User: The target is translation initiation factor IF-1 from Verrucomicrobiota: MSRPGHIEEDGIVCEVRSECVCVVQLANGHKLWAGISRRDAGKQRLAVGDRVRVEISVYDVSRGRIVMPVRRETSDDI

The starting binder is a nanobody: QVQLQQSGGGLVQAGGSLRLSCAASGRTSSILLVGWFRQAPGKEREFVGGILWGSGSKTYADSVRGRFTISRDDAKATVYLQMNSLKPEDTAVYYCATVLIGPTSSYRPIGYIWGQGTQVTVSS

Modelled complex:
Amino acid sequence: MSRPGHIEEDGIVCEVRSECVCVVQLANGHKLWAGISRRDAGKQRLAVGDRVRVEISVYDVSRGRIVMPVRRETSDDI
Amino acid sequence: QVQLQQSGGGLVQAGGSLRLSCAASGRTSSILLVGWFRQAPGKEREFVGGILWGSGSKTYADSVRGRFTISRDDAKATVYLQMNSLKPEDTAVYYCATVLIGPTSSYRPIGYIWGQGTQVTVSS
Repeated sequence: MSRPGHIEEDGIVCEVRSECVCVVQLANGHKLWAGISRRDAGKQRLAVGDRVRVEISVYDVSRGRIVMPVRRETSDDI
Repeated sequence: QVQLQQSGGGLVQAGGSLRLSCAASGRTSSILLVGWFRQAPGKEREFVGGILWGSGSKTYADSVRGRFTISRDDAKATVYLQMNSLKPEDTAVYYCATVLIGPTSSYRPIGYIWGQGTQVTVSS
């Protein structure tokens, strides 16, 4: 269960803007900016097509935080 | 392009229950999220709970977790807030609000579209 005022949702990385920022698209078509800490970015680089889980604030649905670990685009068994 | 009509509310004794309704009309296929908020006199509006429309994922404020339940009826485009074990501190005007999936490429939120509000009063 997510933190109060936050919802976790699956999405796909559709753009990489920097090592710490990408655009994630949800199944319903909604796009949002998603961030990862510089520490986590050093551990695992984001790539277009990666399946990620994002934590989205109900107060600002244009932004979210990527929940680690990030899975590769073609595998559910990592 | 979406309108929200609230119903329910009223006066109830502590320990009682109420169900609030929030009926959406218009382009309801564009709904991303429906949230419930409340505002007590002299206080800022606070989040109560919300539901992501597509997946049905829900979240609640800690103050209502376990007592309040959000549900929806897709055919009626209606969201419900079931409030159980009500306390005097739950007294507030309750608002439903929605965020739409916009056609814009902007990453800024469109902002909430708000219902008219309904008074809930819990007497001790």

Where do they meet?

Reply: The site spans target strand residues including Ile7, Glu9, Val23, Leu26 and His30 to Trp33, plus loop residues such as Arg3 to Gly5, Asn28 and Val58 to Ser62. Numbering runs sequentially along each chain, with no antibody scheme. Every structure and binding outcome here is computed, not measured. Each design is built on and compared with the best so far, the incumbent.

User: Binder Ser55 in CDR2 hydrogen-bonds to target Glu9. If I only want substitutions that improve binding, does Ser55→Asp qualify?

Reply: It doesn't; predicted binding goes down, and the complex has no reliable pose. Placing one carboxylate beside another probably turns a hydrogen bond into repulsion.

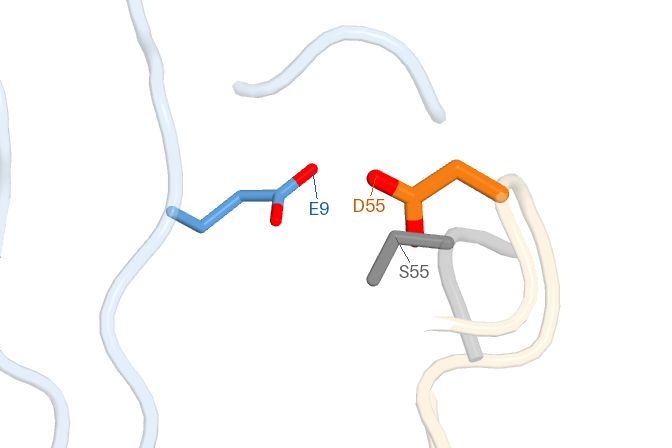
Ser55→Asp beside target Glu9, with the old side chain gray, the new one orange and the target blue. The close-ups each come from a single predicted structure, whose polar contacts are dashed; some don't hold up in repeat predictions, and the text doesn't count them.

User: Binder Leu52, also in CDR2, rests against target Ile7 and Glu9. Is Leu52→Asn a neutral change?

Reply: No, it's predicted to be detrimental, again without a trustworthy pose. Asparagine is similar in size but polar, so it likely makes a poor partner for target Ile7.

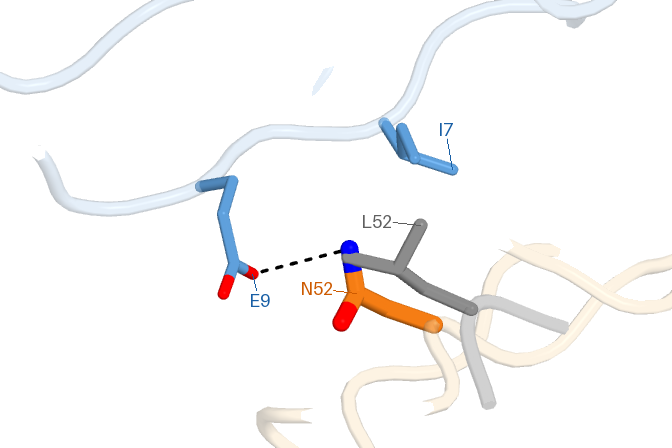
Leu52→Asn with target Ile7 and Glu9.

User: How's binding affected by Leu52→Phe/Gly102→Asp? Binder Gly102, in CDR3, has no consistent contact.

Reply: Positively, by a large predicted margin, making this the incumbent. Phe52 keeps leucine's contacts and reaches target Leu26, while Asp102 forms backbone hydrogen bonds with target His30 and Lys31. Fuller hydrophobic packing and pairing along the target strand could both contribute; this design cannot separate them.

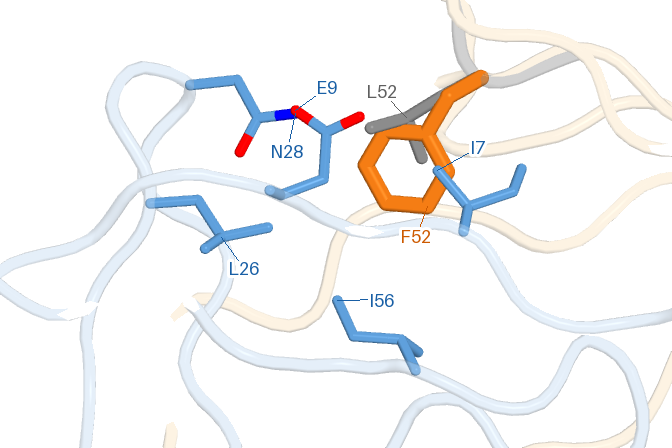
Leu52→Phe with target Ile7, Glu9, Leu26, Asn28 and Ile56.

User: In CDR3, Arg108 grazes target Ser62 and Ile110 sits against target Val61. Would Arg108→Asn/Ile110→Leu help or hurt?

Reply: Hurt, by prediction. Neither new residue holds a lasting contact. Losing the packing on target Val61 might matter, but the effect cannot be assigned to either substitution.

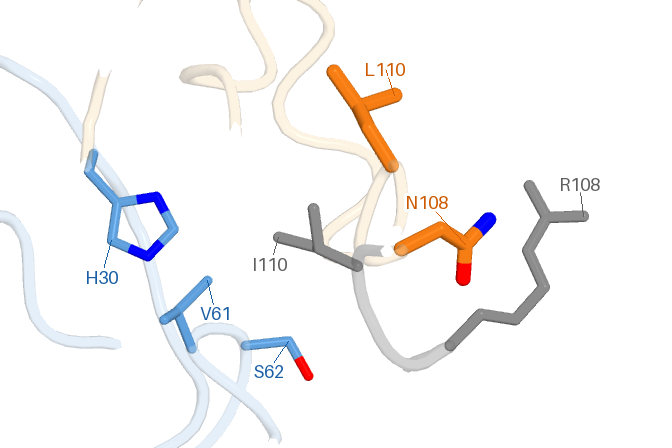
Arg108→Asn/Ile110→Leu with target His30, Val61 and Ser62.

User: Binder Leu32 in CDR1 touches target His30 and Val61. Should Leu32→Ile bind worse than the incumbent?

Reply: Yes, it's predicted to be far worse. Ile32 keeps target His30 but loses Val61, and new contacts from binder Leu33 to target Val61 and binder Pro109 to target Ser62 don't compensate. Isoleucine branches closer to the backbone, so shape seems to matter here beyond hydrophobicity.

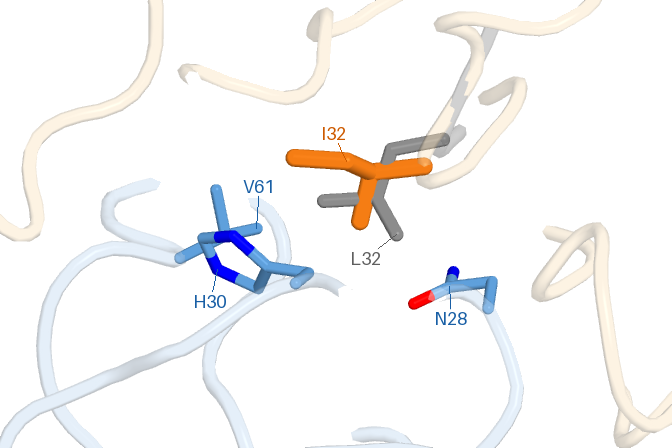
Leu32→Ile with target Asn28, His30 and Val61.

User: Binder Ser105 in CDR3 only brushes target Arg17 and Lys31. Does Ser105→Pro qualify as an improvement?

Reply: It qualifies; predicted binding goes up, and it becomes the incumbent. Pro105 nestles against target Val23, Lys31 and Trp33, and binder Ser106 gains a backbone hydrogen bond to that tryptophan. The ring probably supplies a compact nonpolar surface while steadying the loop.

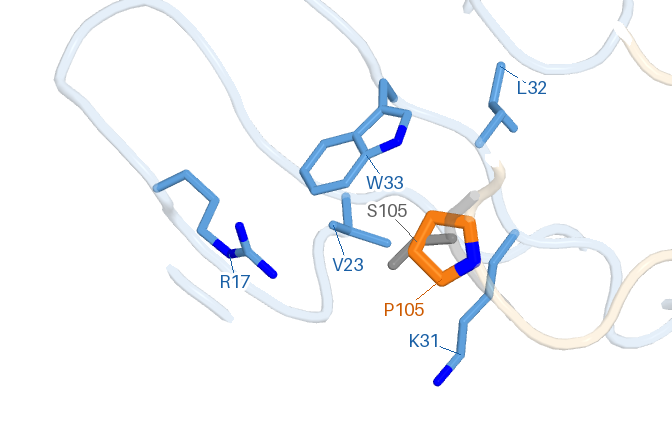
Ser105→Pro with target Arg17, Val23, Lys31, Leu32 and Trp33.

User: Binder Ile110 now contacts target Val61 and Ser62. Is Ile110→Leu neutral on its own?

Reply: Yes, about neutral in the prediction, so the incumbent stays. Leu110 retains only target Val61, suggesting that the exact fit matters little. That casts suspicion on Arg108→Asn in the earlier pair, although the background has since changed.

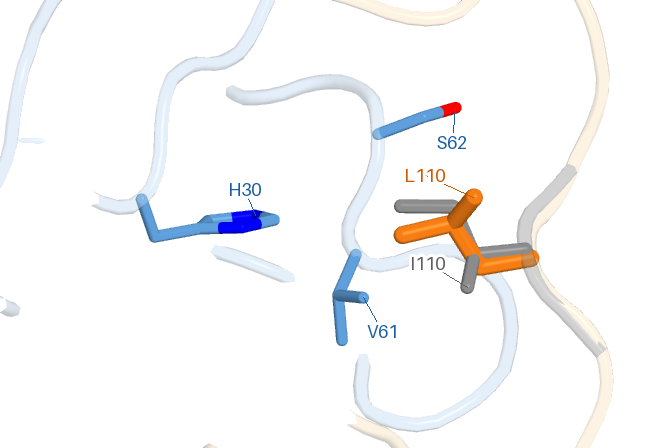
Ile110→Leu with target His30, Val61 and Ser62.

User: How's binding affected by Ser106→Gln, at the CDR3 residue bonded to target Trp33?

Reply: It isn't, really, as modelled. Gln106 makes the same backbone hydrogen bond, which presumably gains nothing from a longer side chain.

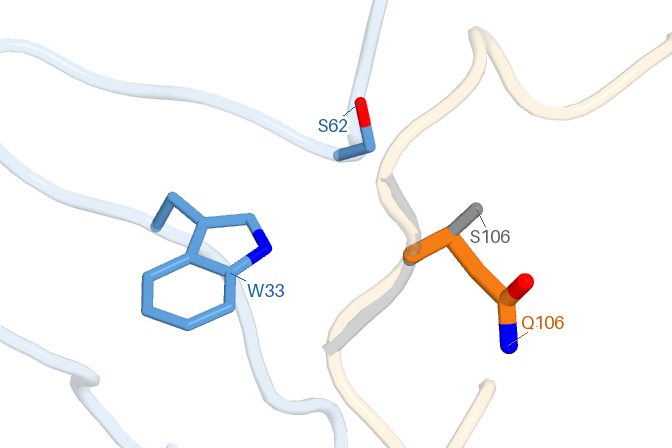
Ser106→Gln with target Trp33 and Ser62.

User: Would Phe52→Tyr/Pro103→Ala/Arg108→Ser/Tyr112→Arg help or hurt? Phe52 now contacts target Ile7, Glu9 and Ile56. In CDR3, Pro103 skims target Gly29 and Lys31, Arg108 skims target Ser62, and Tyr112 hydrogen-bonds to the backbone of target Val58.

Reply: It's expected to hurt. Tyr52 trades target Ile56 for Leu26 and hydrogen-bonds to target Asn28. The other three positions keep their contacts, while binder Asp62 leaves target Pro4. These modest differences don't clearly explain the decline.

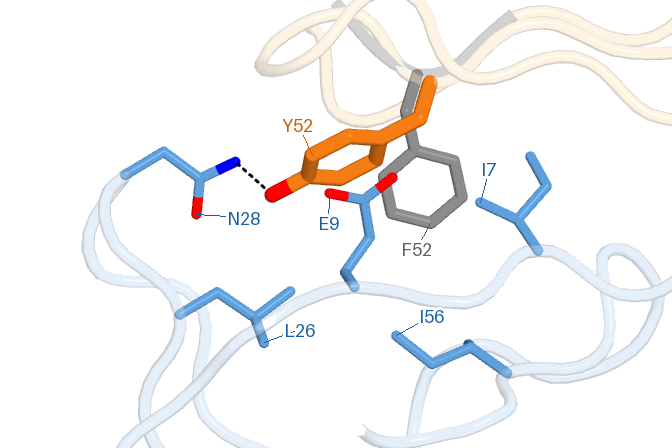
Phe52→Tyr with target Ile7, Glu9, Leu26, Asn28 and Ile56.

User: Should Leu33→Tyr/Ile101→Lys/Asp102→Gly/Ile110→Ala bind worse? Leu33 in CDR1 touches target Val58, and Ile101 in CDR3 touches target Asn28 and His30. Asp102 has its backbone bonds, and Ile110 lies on target Val61 and Ser62.

Reply: Yes, far worse by prediction. Tyr33 adds target Ile7, Lys101 keeps target His30 and bonds to the Asn28 backbone, and Gly102 preserves both backbone bonds. However, Ala110 makes only glancing contact, and binder Thr59 loses target Gly5. Added bulk at 33 or flexibility at 102 might disturb the fit, but neither is isolated.

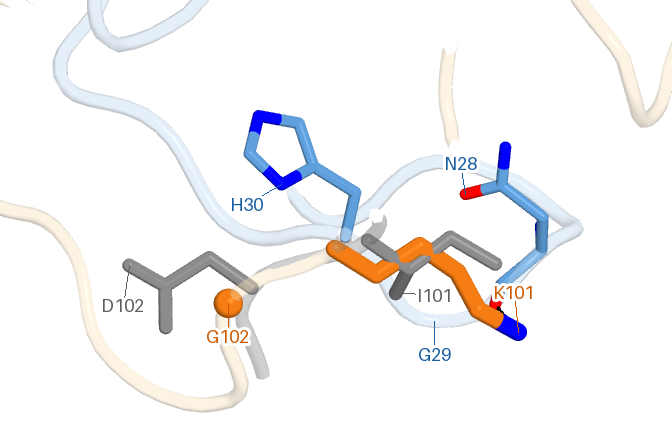
Ile101→Lys/Asp102→Gly with target Asn28, Gly29 and His30.

User: Does Gly54→Asp/Pro105→Ser/Ile110→Gln/Gly111→Pro count as an improvement? The glycines, in CDR2 and CDR3, have no regular contacts. Pro105 sits on target Val23, Lys31 and Trp33, and Ile110 on target Val61 and Ser62.

Reply: It doesn't; predicted binding falls. Asp54 just reaches target Asn28, and the other new residues hold no contact. Binder Tyr107 gains target Val23, but binder Leu33 and Val99 lose their packing and Asp102 loses its bond to target His30. Undoing the helpful proline at 105 is plausibly part of the cost.

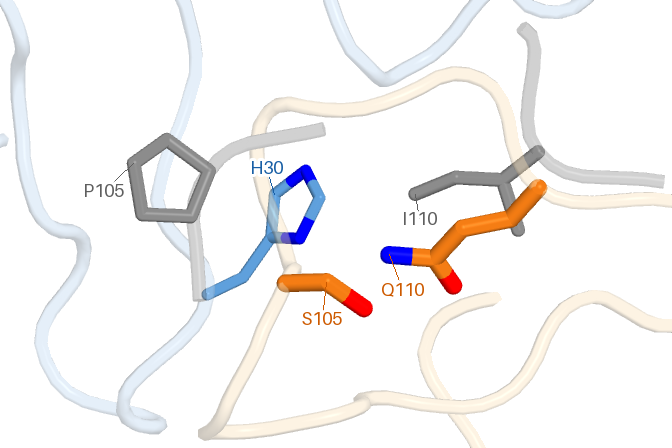
Pro105→Ser/Ile110→Gln near target His30, with the old binder laid onto the new pose.

User: Is Thr104→Arg/Pro105→Tyr/Ser106→Phe/Tyr107→Arg neutral? In this CDR3 stretch, Thr104 brushes target Lys31, Pro105 covers its patch, Ser106 bonds to target Trp33, and Tyr107 leans on that tryptophan.

Reply: No, it's computed to be detrimental. Tyr105 covers the same patch and adds hydrogen bonds to target Glu15 and Arg17. But Phe106 replaces the backbone bond with packing, neither arginine engages, and binder Pro109 leaves target Asp60. The new bonds apparently cannot offset the changes along the loop.

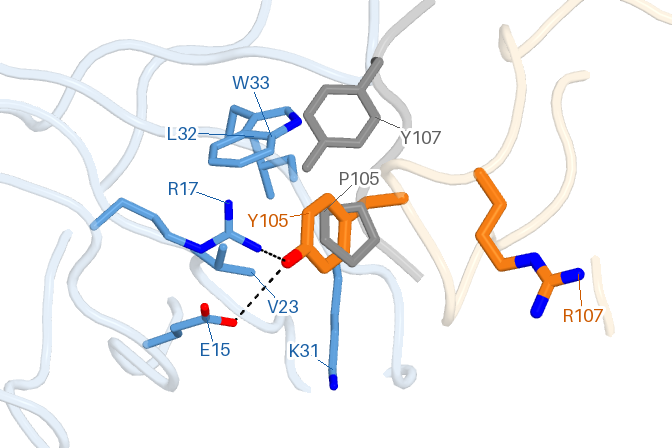
Pro105→Tyr/Tyr107→Arg with target Glu15, Arg17, Val23, Lys31, Leu32 and Trp33.

User: Ser57 in CDR2 hydrogen-bonds to target Glu9, and Ser106 to target Trp33. How's binding affected by Ser57→Thr/Ser106→Pro?

Reply: Very negatively, in the prediction, and the pose moves. Thr57 keeps its bond, whereas Pro106 merely rests on target Trp33. Binder Tyr107 and Pro109 gain contacts, but binder Thr59 and Asp62 lose target Gly5 and Pro4. A second consecutive proline may force an unsuitable loop shape, though threonine could share the blame.

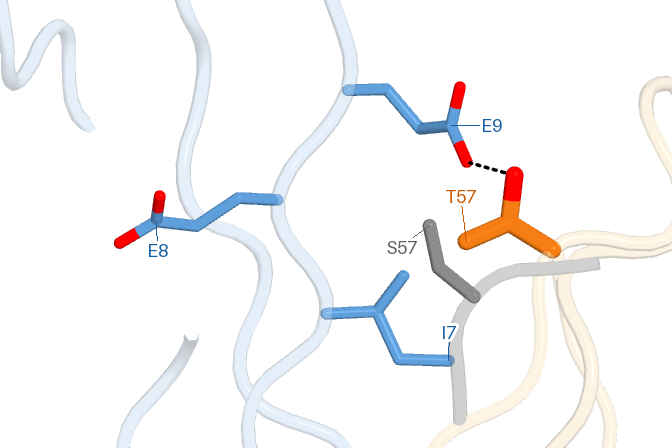
Ser57→Thr with target Ile7, Glu8 and Glu9.

User: Would Asp102→Ser/Tyr107→Pro/Arg108→Glu/Ile110→Ala help or hurt? These residues currently contact target His30 and Lys31, Trp33, Ser62 faintly, and Val61 and Ser62, respectively.

Reply: Neither, really; predicted binding is about level. Ser102 keeps both backbone bonds, Pro107 swaps target Trp33 for a backbone bond to target Arg63, Glu108 stays peripheral, and Ala110 loses contact. These side chains seem replaceable, unless gains and losses cancel.

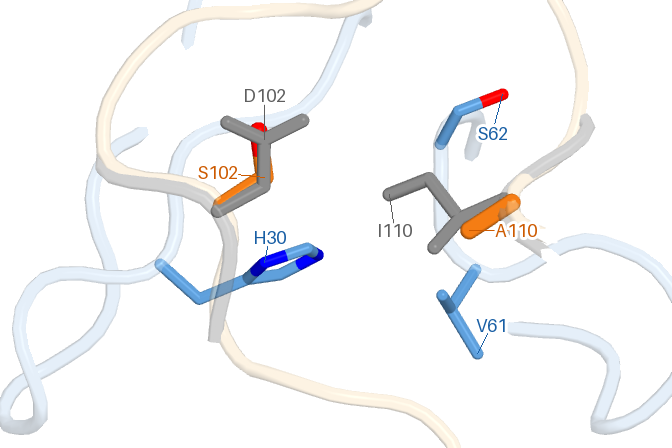
Asp102→Ser/Ile110→Ala with target His30, Val61 and Ser62.

User: Val99 in CDR3 touches target Val61, and Ser106 bonds to target Trp33. Should Val99→Met/Ser106→Gln bind worse?

Reply: No, it's expected to bind about the same. Both contacts persist, though binder Leu33 loses target Val58. Methionine seems an adequate nonpolar partner for target Val61.

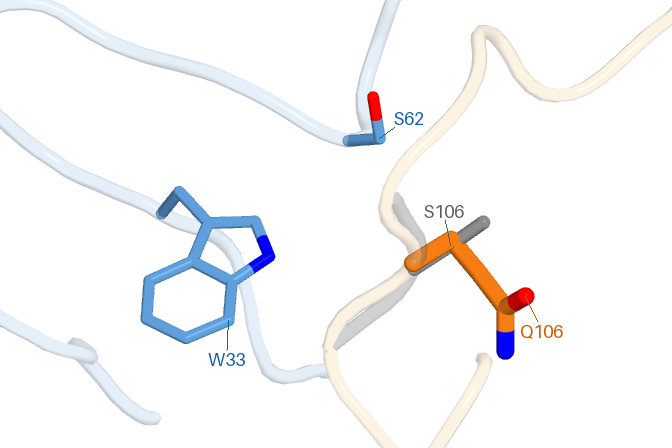
Ser106→Gln with target Trp33 and Ser62.

User: Does Ser55→Met/Ser57→Arg/Val99→Ile/Asp102→Asn qualify as an improvement? Both serines bond to target Glu9, Val99 touches target Val61, and Asp102 pairs with target His30 and Lys31.

Reply: It doesn't; predicted binding is flat. Both bonds to target Glu9 disappear, but Arg57 lies against target Ile7 and bonds to the Glu8 backbone, perhaps compensating despite a nearby like charge. Ile99 and Asn102 keep their contacts, while binder Leu33 loses target Val58. Since methionine is tolerated here, the trouble with Asp55 looks more like charge than a missing bond.

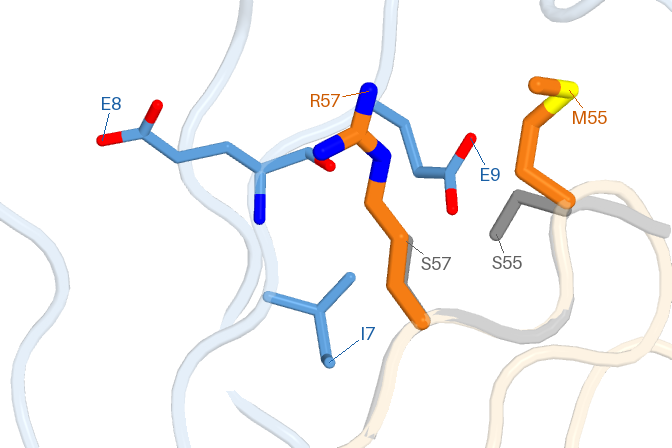
Ser55→Met/Ser57→Arg with target Ile7, Glu8 and Glu9.

User: Is Val99→Met/Asp102→Glu/Ser106→Gln/Ile110→Ala neutral? Val99 and Ile110 both touch target Val61, with Ile110 also on Ser62, while Asp102 and Ser106 make their backbone bonds.

Reply: No, it's predicted to be beneficial and becomes the incumbent. Met99 and Gln106 keep their contacts, Ala110 has none, and Glu102 adds packing on target His30 to its backbone bonds. Binder Phe52 regains target Leu26, although binder Leu33 and Asp62 lose contacts and Phe47 loses its bond to target Tyr59. The substitutions at 99 and 106 were neutral together, so glutamate's longer reach is a plausible contributor, but it is never tested alone.

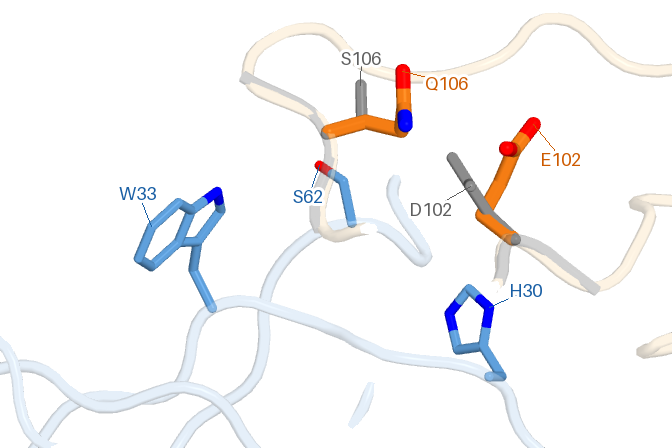
Asp102→Glu/Ser106→Gln with target His30, Trp33 and Ser62.

User: How's binding affected by Leu32→Ile/Ser55→Arg/Pro105→Leu/Tyr112→Gly? Binder Leu32 spans target His30 and Val61, Ser55 bonds to target Glu9, Pro105 lies on target Val23 and Lys31 to Trp33, and Tyr112 bonds to target Val58.

Reply: Negatively, with a large predicted drop and no dependable pose. Four contact points change at once, and Leu32→Ile was already costly alone, so this says little about the other three.

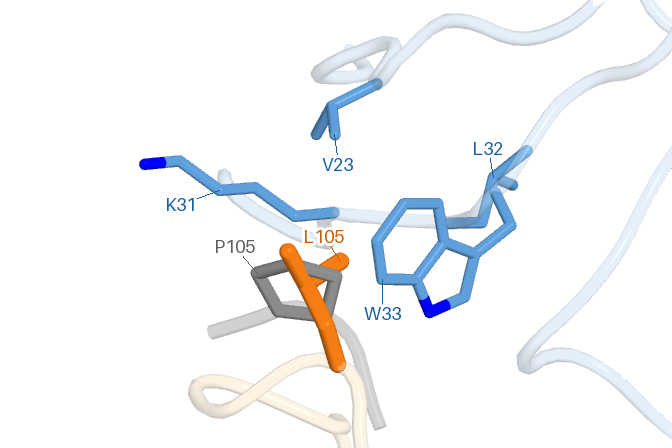
Pro105→Leu with target Val23, Lys31, Leu32 and Trp33.

User: Binder Pro103 only grazes target Gly29 and Lys31. Would Pro103→Trp help or hurt?

Reply: It's predicted to hurt badly. Trp103 spreads over target Val23, Lys31, Leu32 and Trp33, the patch binder Pro105 already uses. Pro105 loses target Val23, and binder Glu102 loses its packing on target His30 and its backbone bond with Lys31. Binder Tyr107 and Arg108 gain contacts, but the bulky ring appears to displace better ones.

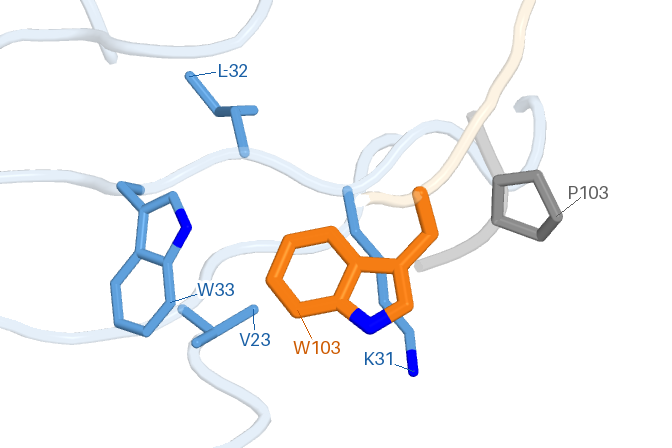
Pro103→Trp with target Val23, Lys31, Leu32 and Trp33, with the old binder laid onto the new pose.

User: Which design comes out best overall?

Reply: The one carrying Leu52→Phe/Val99→Met/Gly102→Glu/Ser105→Pro/Ser106→Gln/Ile110→Ala, which has a confidently modelled interface and is predicted to bind far better than the start.

Its sequence is: QVQLQQSGGGLVQAGGSLRLSCAASGRTSSILLVGWFRQAPGKEREFVGGIFWGSGSKTYADSVRGRFTISRDDAKATVYLQMNSLKPEDTAVYYCATMLIEPTPQYRPAGYIWGQGTQVTVSS

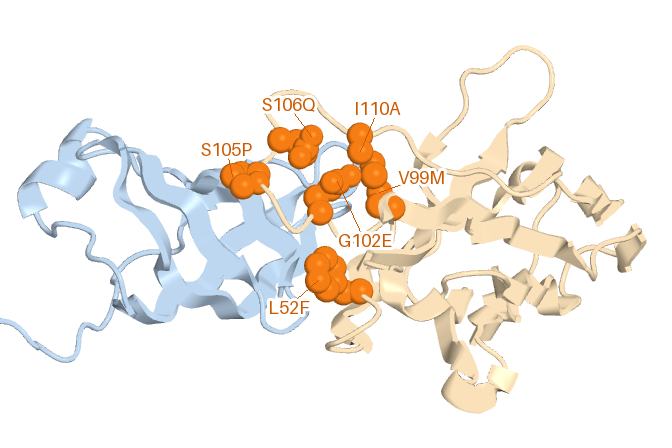
The whole final complex, target pale blue and binder pale orange, with side chains that differ from the start as orange spheres.

User: What does this target want from a binder?

Reply: The predictions favor well-fitted nonpolar side chains: binder Leu32 between target His30 and Val61, Phe52 against target Ile7 and Leu26, and Pro105 on the patch around target Val23 and Trp33. They also favor a CDR3 backbone that bonds to target His30 and Lys31 from position 102 and to Trp33 from 106. Several polar side chains suit those positions, with glutamate and glutamine in the best design.

Binder Phe47, Thr59, Ile101 and Tyr112 complete the interface, though none is varied alone. The serines at binder 55 and 57 suit target Glu9 but appear replaceable, position 99 accepts several aliphatic residues, and 110 can be small.

The predictions argue against aspartate at binder 55, asparagine at 52, isoleucine at 32, tryptophan at 103 and, less certainly, proline at 106. Extra contacts are a poor guide when they come at the expense of the existing fit.